A lone cysteine sits in a strand of the target, a DUF2513 domain-containing protein from an unclassified Synechococcus, and three phenylalanines from an antibody Fv gather around it. Every structure and binding effect here is a computed prediction, plausible perhaps, but never measured.

Target sequence: MFSDPFIDEQFIRKLLRDINERRNDLPLHDRKIWPDAPDKILDHLQIIIDHNLIEGALIPFRGERTICIDKITWQGEEVLNRSS

Starting binder: VH: QVQLTESGPGLVAPSQSLSITCTVSGFSFRFSNDHWVRQPPGKGLEWLVVIDFEGDISYNSALKSRLSISKDNSKSQVFLKMNSLQTDDTAMYYCAREARNGYWGQGTTLTVSS VL: DIELTQSPATLSVTPGDSVSLSCRASQSVDQFLHWYQQKSHESPRLLIKYTNELQSGIPSRFSGSGSGTDFTLSINSVETEDFGMYFCQQVIYNPPTFGGGTKLEIK

Predicted structure:
């Protein structure tokens, strides 16, 4: 799935599943799905965006990173479907 | 392509109020922070106010009592109001959208003169 | 408010020279600093976001570096279209303040 061996693919899949459970509510920002959204989640959401698994963007505000999520891409769908 | 266009009164007398509209086209992502920034002739950029994607507002503290911002997402418009205008409010007024990219309008000139 | 100090205020160069523009913050802004170019009678144009992310359509002779409180915009081999004003902006704290600018002008 990813060529970089330091990417935690299981955690990526978990985050995609969390987004997918809220698919009908998108677009959402990170804290609507993960209220505490620790740096680990935000860092992995950025990896998800960089690999085109979701359409989203970082929009920092008031000293905090915020990841906004618009939709799951077809590449993100492929990742979800392979894990079922 | 994304375009921002400011529309305002051009010339206003002292003590009156300013209303400027920013119209955004070509933008489909639903998360943005929308800013107003002004630039007096020959001077630097002064940030005025932002309305974030949740609708929360932050103001330049020196101007807070005179500023308001709102937006209408259905019309893709952002509105600036400024009360109690004085001659030193003369400037170019820009709207700017912070999203995946940063977008700026061409600006609209406000002259405050009797 | 976070103060951004740009230096020099004016930089006079000949096309082909390489230059560096400085922006210093009164406290750390991590990597959350943007650079803008503003030519005469135009709106600002975003060149670089988050210290070093070159924006689409911006020539590769522009680059950014730094972190925390010290930031640099570099232009390799200045071209005639590069003359104008350059502003830095910190974007992590409210108000998202701008520097006073550096004027890049032909010698």
């Amino acid at each position: 799935m990813f060529s970089d061996p330091f990417i935690d693919e299981q955690f990526i899949r978990k985050l995609l599943r969390d987004i997918n459970e809220r698919r009908n509510d998108l677009p959402l920002h990170d804290r609507k799905i993960w209220p505490d959204a620790p740096d680990k989640i935000l860092d992995h959401l950025q990896i998800i965006i960089d690999h085109n698994l979701i359409e989203g963007a970082l929009i920092p505000f008031r000293g905090e990173r915020t990841i906004c999520i618009d939709k799951i891409t077809w590449q993100g769908e492929e990742v979800l479907n392979r894990s079922s | 392509q994304v375009q921002l266009t400011e529309s305002g009164p051009g010339l206003v007398a002292p003590s009156q109020s300013l209303s400027i509209t920013c119209t955004v086209s070509g933008f489909s992502f639903r998360f943005s922070n929308d800013h107003w920034v002004r630039q007096p002739p020959g001077k630097g950029l002064e940030w005025l106010v932002v309305i974030d994607f949740e609708g929360d507002i932050s103001y330049n503290s020196a101007l807070k009592s005179r500023l308001s911002i709102s937006k209408d997402n259905s019309k893709s418009q952002v509105f600036l109001k400024m009360n109690s205008l004085q001659t030193d409010d003369t400037a170019m007024y820009y709207c700017a959208r912070e999203a995946r990219n940063g977008y700026w309008g061409q600006g609209t000139t406000l002259t405050v003169s009797s | 408010d976070i103060e951004l100090t740009q230096s020099p205020a004016t930089l006079s160069v000949t096309p082909g020279d390489s230059v560096s523009l400085s922006c210093r913050a009164s406290q750390s802004v991590d990597q959350f600093l943007h650079w803008y170019q503003q030519k005469s009678h135009e709106s600002p144009r975003l060149l670089i976001k988050y210290t070093n992310e070159l924006q689409s359509g911006i020539p590769s002779r522009f680059s950014g570096s730094g972190s925390g409180t010290d930031f640099t915009l570099s232009i390799n081999s200045v071209e005639t279209e590069d003359f104008g004003m350059y502003f830095c902006q910190q974007v992590i704290y409210n108000p998202p303040t701008f520097g006073g600018g550096t004027k890049l002008e032909i010698k």

Numbering runs sequentially along each chain rather than by an antibody scheme. Binder residues are marked heavy-chain or light-chain, and the residues they contact belong to the target. The baseline is the best design so far.

## Variant 1

Heavy-chain N33M replaces an asparagine that grazes I59 and P60, and heavy-chain E54H replaces a glutamate hydrogen-bonded to H29. Predicted verdict: strongly destabilizing for binding. No reliable pose emerges. Losing the H29 bond may contribute, but the two mutations cannot be separated.

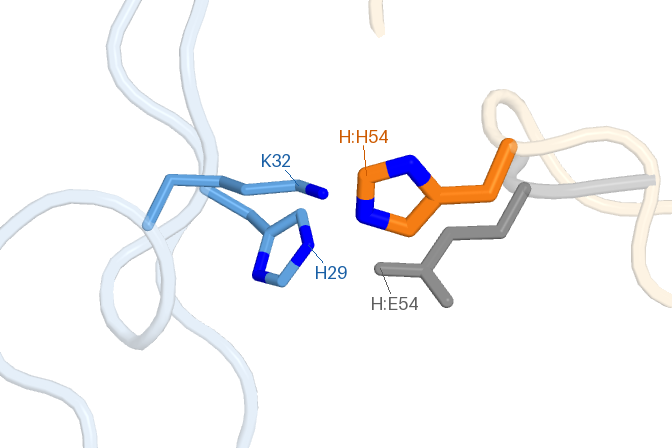
Heavy-chain E54H is laid onto the baseline pose, with the old side chain gray, the new one orange, and target H29 and K32 blue. The close-ups each come from a single predicted structure, whose polar contacts are dashed; the discussion ignores those that don't recur across predictions.

## Variant 2

Heavy-chain F29V shrinks the side chain lying across G56, A57, C68 and D70, while light-chain F32I removes a ring resting on R65. The pair is predicted to be sharply affinity-reducing. The complex is too uncertain to read, though short branched side chains probably cover these surfaces less well than flat rings.

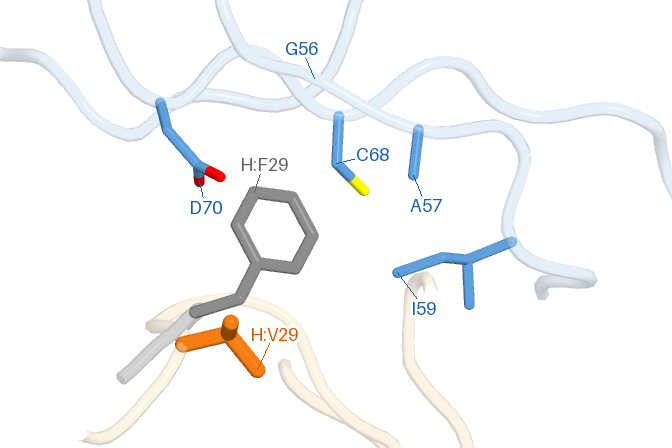
Heavy-chain F29V is shown with target G56, A57, C68 and D70.

## Variant 3

Heavy-chain F31Y adds a hydroxyl to the ring contacting P27, L28, H29 and C68. Heavy-chain N33P places proline near I59 and P60, and light-chain I92V trims a residue that touches G63 and E64 and shares a backbone hydrogen bond with G63. The resulting binder is expected to grip far less firmly than the baseline. Its placement is unresolved, and distortion of the first heavy-chain loop by proline is only one possible cause.

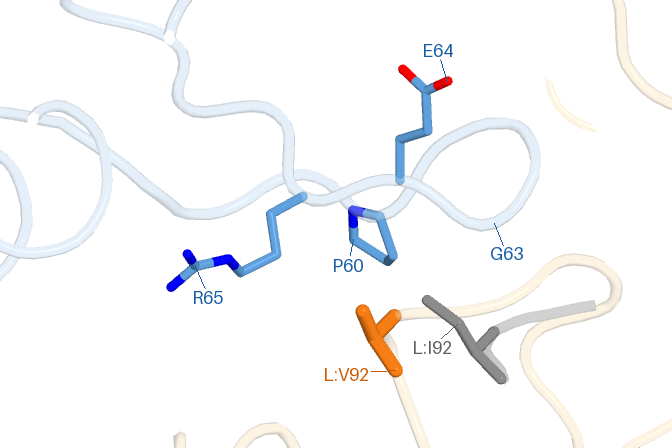
Light-chain I92V is shown with target P60, G63, E64 and R65.

## Variant 4

Heavy-chain F29L, F31W and N33V change two rings flanking C68 and the asparagine beside I59 and P60. Predicted affinity decreases steeply. No dependable contacts can be read. Tryptophan may be too bulky here, or three mutations may together reshape the loop.

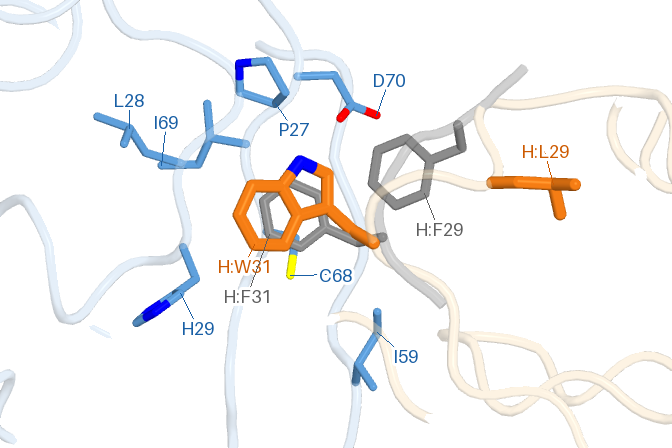
Heavy-chain F31W and F29L are shown with target P27, L28, H29, C68 and D70.

## Variant 5

Heavy-chain F31Y again alters the ring between P27 and C68. It comes with heavy-chain A99N, at an alanine brushing L58 and I59, and light-chain I92L, at the contact with G63 and E64. The combination weakens predicted binding. No trustworthy pose results, so a cost from crowding polar groups against a largely nonpolar surface remains a guess.

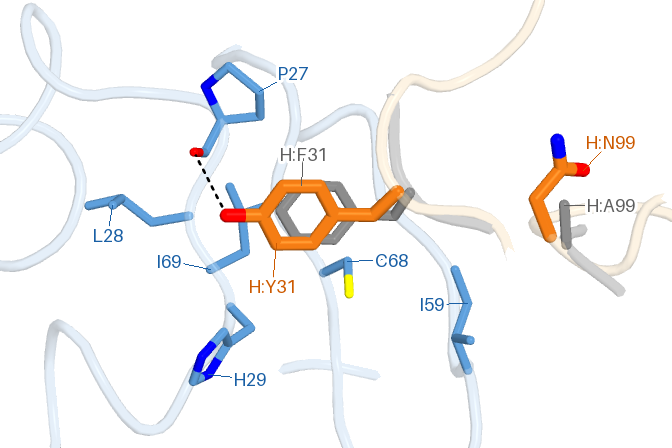
Heavy-chain F31Y and A99N are shown with target P27, L28, H29, I59 and C68.

## Variant 6

Heavy-chain F31Q removes that same ring, heavy-chain D52Y replaces an aspartate against F61, and heavy-chain A99V enlarges the alanine near L58 and I59. The modelled hold on the target loosens greatly. The binder finds no convincing position, perhaps because of lost nonpolar packing, added bulk or both. The starting design remains the baseline.

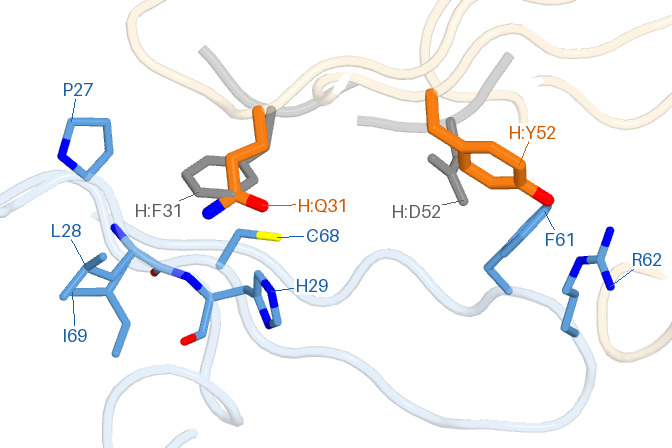
Heavy-chain F31Q and D52Y are laid onto the baseline pose beside target P27, H29, F61, R62 and C68.

## Variant 7

Light-chain Q31D changes a glutamine with no stable partner, light-chain Y50F removes the hydroxyl from a ring on L58 and P60, and light-chain Y93K replaces a ring touching G63. Predicted verdict: stabilizing for binding. All three mutations enter the baseline.

Light-chain D31 forms a salt bridge with R65, and light-chain F50 reaches R65 while keeping L58 and P60. Light-chain K93 has no lasting contact, and light-chain I92 loses its packing against G63. Heavy-chain E98 and light-chain V91 now meet P60, and light-chain F32 meets E64. Offering R65 both an opposite charge and another ring plausibly explains the gain, although no mutation is tested alone.

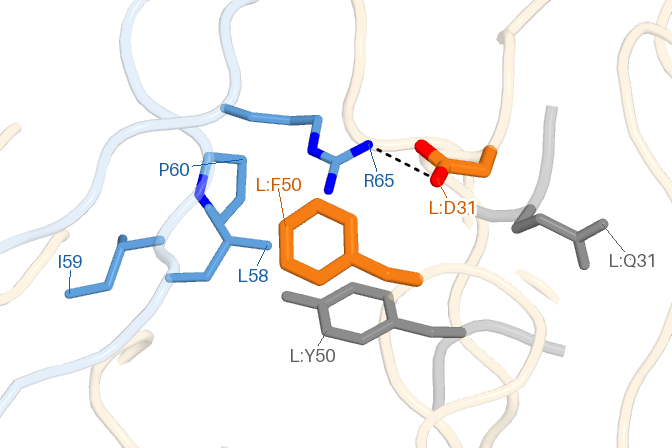
Light-chain Y50F and Q31D are shown with target L58, I59, P60 and R65.

## Variant 8

Heavy-chain F53I replaces a ring nestled among H29, I59, F61 and C68. Heavy-chain E98L and R100K change the residues against P60 and A57, respectively. In the computed complex, this is a severely affinity-reducing change. The pose is indeterminate, but isoleucine may be unable to span the patch that phenylalanine covers.

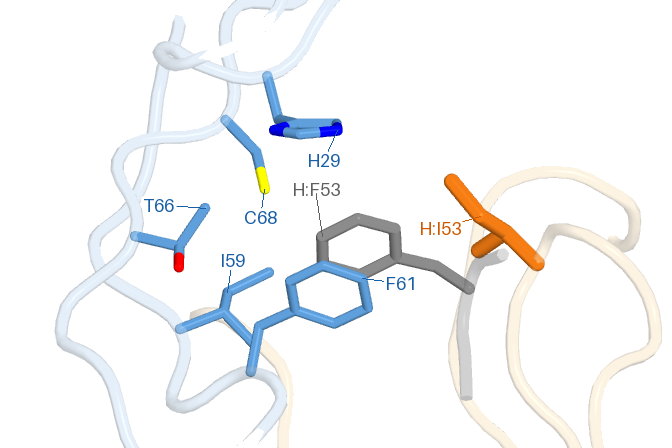
Heavy-chain F53I is laid onto the baseline pose among target H29, I59, F61 and C68.

## Variant 9

Light-chain V91A shortens a side chain on P60, and light-chain I92R replaces one that now only skims G63. This binder is predicted to grip about as firmly as the baseline, and neither mutation is kept. The alanine still reaches P60, and the arginine hydrogen-bonds to the G63 backbone. This edge seems tolerant, unless a loss and a gain cancel.

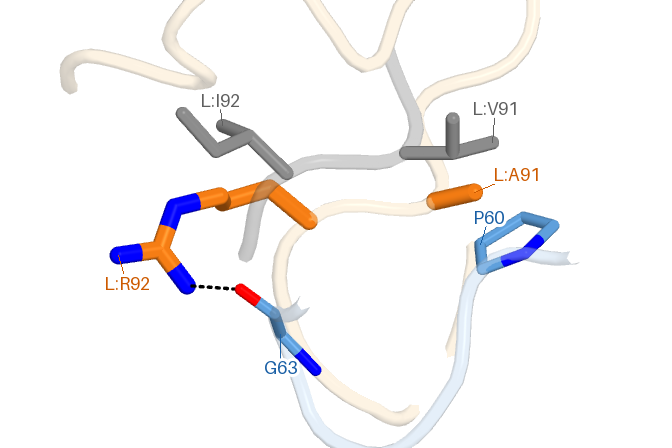
Light-chain V91A and I92R are shown with target P60 and G63.

## Variant 10

Heavy-chain F29H alters the ring over G56, A57, C68 and D70, and heavy-chain F31L replaces the ring against P27, L28, H29 and C68. Predicted affinity is roughly maintained, and the baseline stands. Leucine keeps the same partners, while histidine contacts only D70 but hydrogen-bonds to it. Light-chain F50 also picks up I59. These new interactions may offset the lost packing.

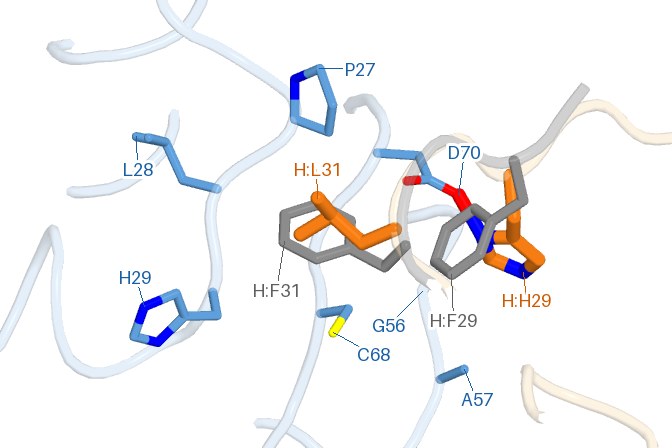
Heavy-chain F31L and F29H are shown with target P27, H29, A57, C68 and D70.

## Variant 11

Heavy-chain R30I replaces an arginine leaning on P27. Heavy-chain E54H removes the glutamate that bonds to H29 and lies against F61. Together they greatly weaken predicted binding, leaving no credible pose. Both variants carrying heavy-chain E54H fare badly, which suggests that an acid suits the neighbourhood of H29, K32 and R62, though neither isolates it.

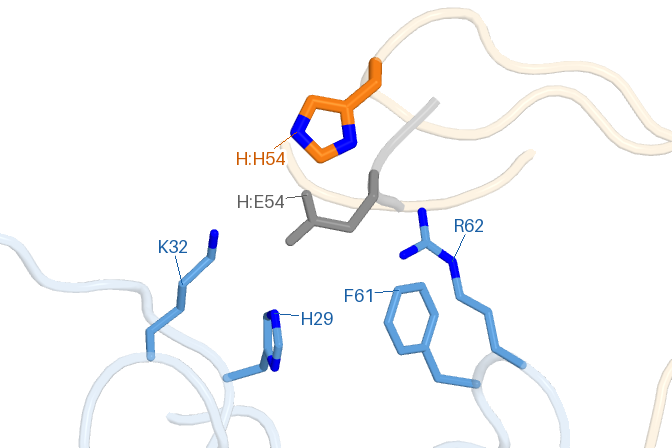
Heavy-chain E54H is laid onto the baseline pose near target H29, K32, F61 and R62.

## Variant 12

Heavy-chain A99S adds a hydroxyl to a residue grazing I59, and light-chain E53T replaces a glutamate grazing L58. The modelled hold tightens markedly, and both mutations join the baseline. The serine still only brushes I59, and the threonine has no persistent target contact. These contacts do not explain the gain or show which mutation supplies it.

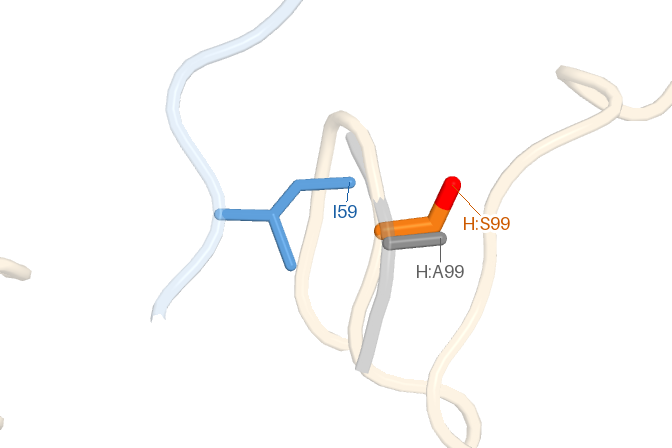
Heavy-chain A99S is shown with target I59.

## Variant 13

Heavy-chain F31L again replaces the ring on P27, L28, H29 and C68, now with heavy-chain S99V beside I59. Predicted verdict: strongly destabilizing for binding.

Leucine loses H29, and valine only skims A57 and I59. Heavy-chain F29 loses A57 and C68, and a baseline salt bridge between heavy-chain R30 and D70 disappears. Since the leucine is tolerated in variant 10, valine is the likelier culprit, perhaps by nudging the neighbouring loop off the target.

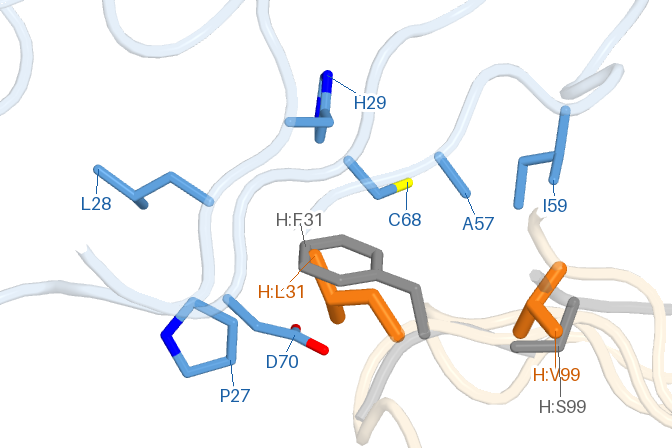
Heavy-chain F31L and S99V are shown with target P27, H29, A57, I59 and C68.

## Variant 14

Heavy-chain R30K changes the arginine that touches P27 and pairs with D70. Heavy-chain F53L replaces the ring among H29, I59, F61 and C68, and light-chain P96Y changes a proline without a regular partner. The set is predicted to be affinity-reducing and is dropped.

Lysine keeps P27 but trades the salt bridge for a backbone hydrogen bond to D70. Leucine touches only P27, tyrosine finds no steady partner, and heavy-chain F31 loses H29. The vacated patch and the missing charge pair probably both matter.

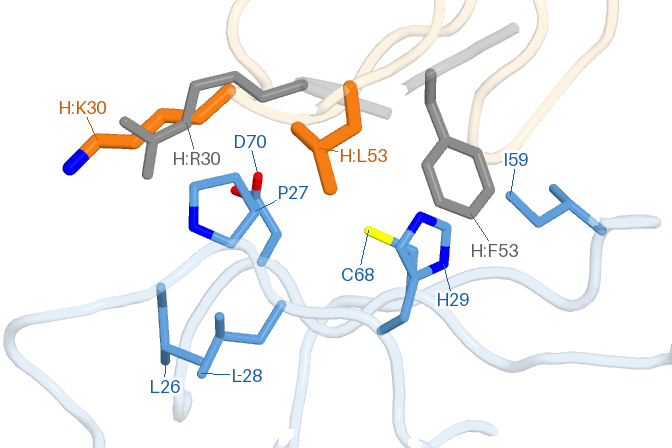
Heavy-chain F53L and R30K are shown with target P27, H29, I59, C68 and D70.

## Variant 15

Heavy-chain N33S shortens an asparagine now hydrogen-bonded to the P60 backbone, and heavy-chain F53Y adds a hydroxyl to the ring on H29, I59, F61 and C68. The resulting binder is expected to grip much less firmly than the baseline.

Serine loses the bond, and tyrosine retains only H29 and F61. Heavy-chain F29 leaves G56 and A57, and heavy-chain R30 loses its D70 salt bridge. New contacts from heavy-chain R100 to E55 and light-chain F50 to I59 do not compensate. Serine may be too short, and the tyrosine hydroxyl may fit poorly near I59 and C68.

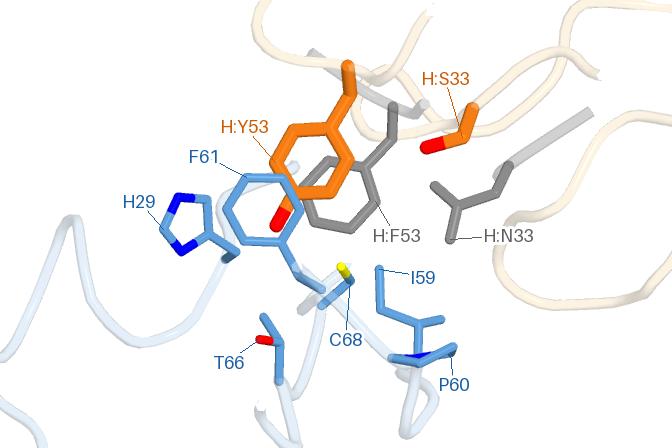
Heavy-chain F53Y and N33S are shown with target H29, I59, P60, F61 and C68.

## Variant 16

Heavy-chain F27L changes a ring with no sustained target contact, and heavy-chain S99I enlarges the serine beside I59. Predicted affinity decreases sharply. Leucine stays off the target and isoleucine just grazes A57 and I59, while heavy-chain F29 loses G56, A57 and C68. The resemblance to variant 13 suggests crowding at heavy-chain position 99, though the removed ring could also support its loop from within.

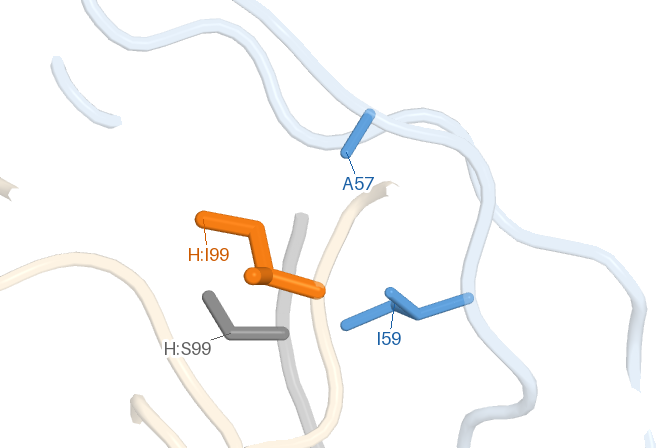
Heavy-chain S99I is shown with target A57 and I59.

## Final design and target preferences

The best design is variant 12, predicted to bind far better than the start, with moderate confidence in its interface. It carries heavy-chain A99S and light-chain Q31D, Y50F, E53T and Y93K.

Final binder: VH: QVQLTESGPGLVAPSQSLSITCTVSGFSFRFSNDHWVRQPPGKGLEWLVVIDFEGDISYNSALKSRLSISKDNSKSQVFLKMNSLQTDDTAMYYCARESRNGYWGQGTTLTVSS VL: DIELTQSPATLSVTPGDSVSLSCRASQSVDDFLHWYQQKSHESPRLLIKFTNTLQSGIPSRFSGSGSGTDFTLSINSVETEDFGMYFCQQVIKNPPTFGGGTKLEIK

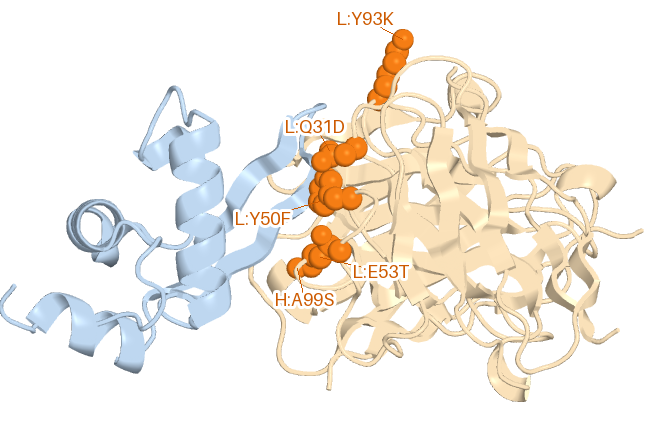
The final complex is shown with the target pale blue, the binder pale orange, and side chains that differ from the start as orange spheres.

The predictions favor nonpolar cover around C68 from heavy-chain F29, F31 and F53. Histidine and leucine are tolerated together at the first two positions, whereas every variant replacing heavy-chain F53 does worse. Around R65, they favor light-chain D31 for charge pairing and light-chain F32 and F50 for aromatic packing, with the latter also covering L58 and P60.

At the rim, the favored design matches charges. Heavy-chain R30 pairs with D70, heavy-chain R100 with E55, and heavy-chain D52, E54 and D56 with R62. Heavy-chain E54 also engages H29 and K32, while heavy-chain N33 and light-chain K49 hydrogen-bond to the backbone of P60 and L58, respectively.

Because mutations always come in groups, preferences at single positions remain inferences. With that limit, the predictions favor a small residue such as serine at heavy-chain 99, alongside threonine at light-chain 53, and allow some freedom at light-chain 91 and 92. They disfavor bulk at heavy-chain 99, replacing heavy-chain N33 or F53, and removing the acid at heavy-chain 54.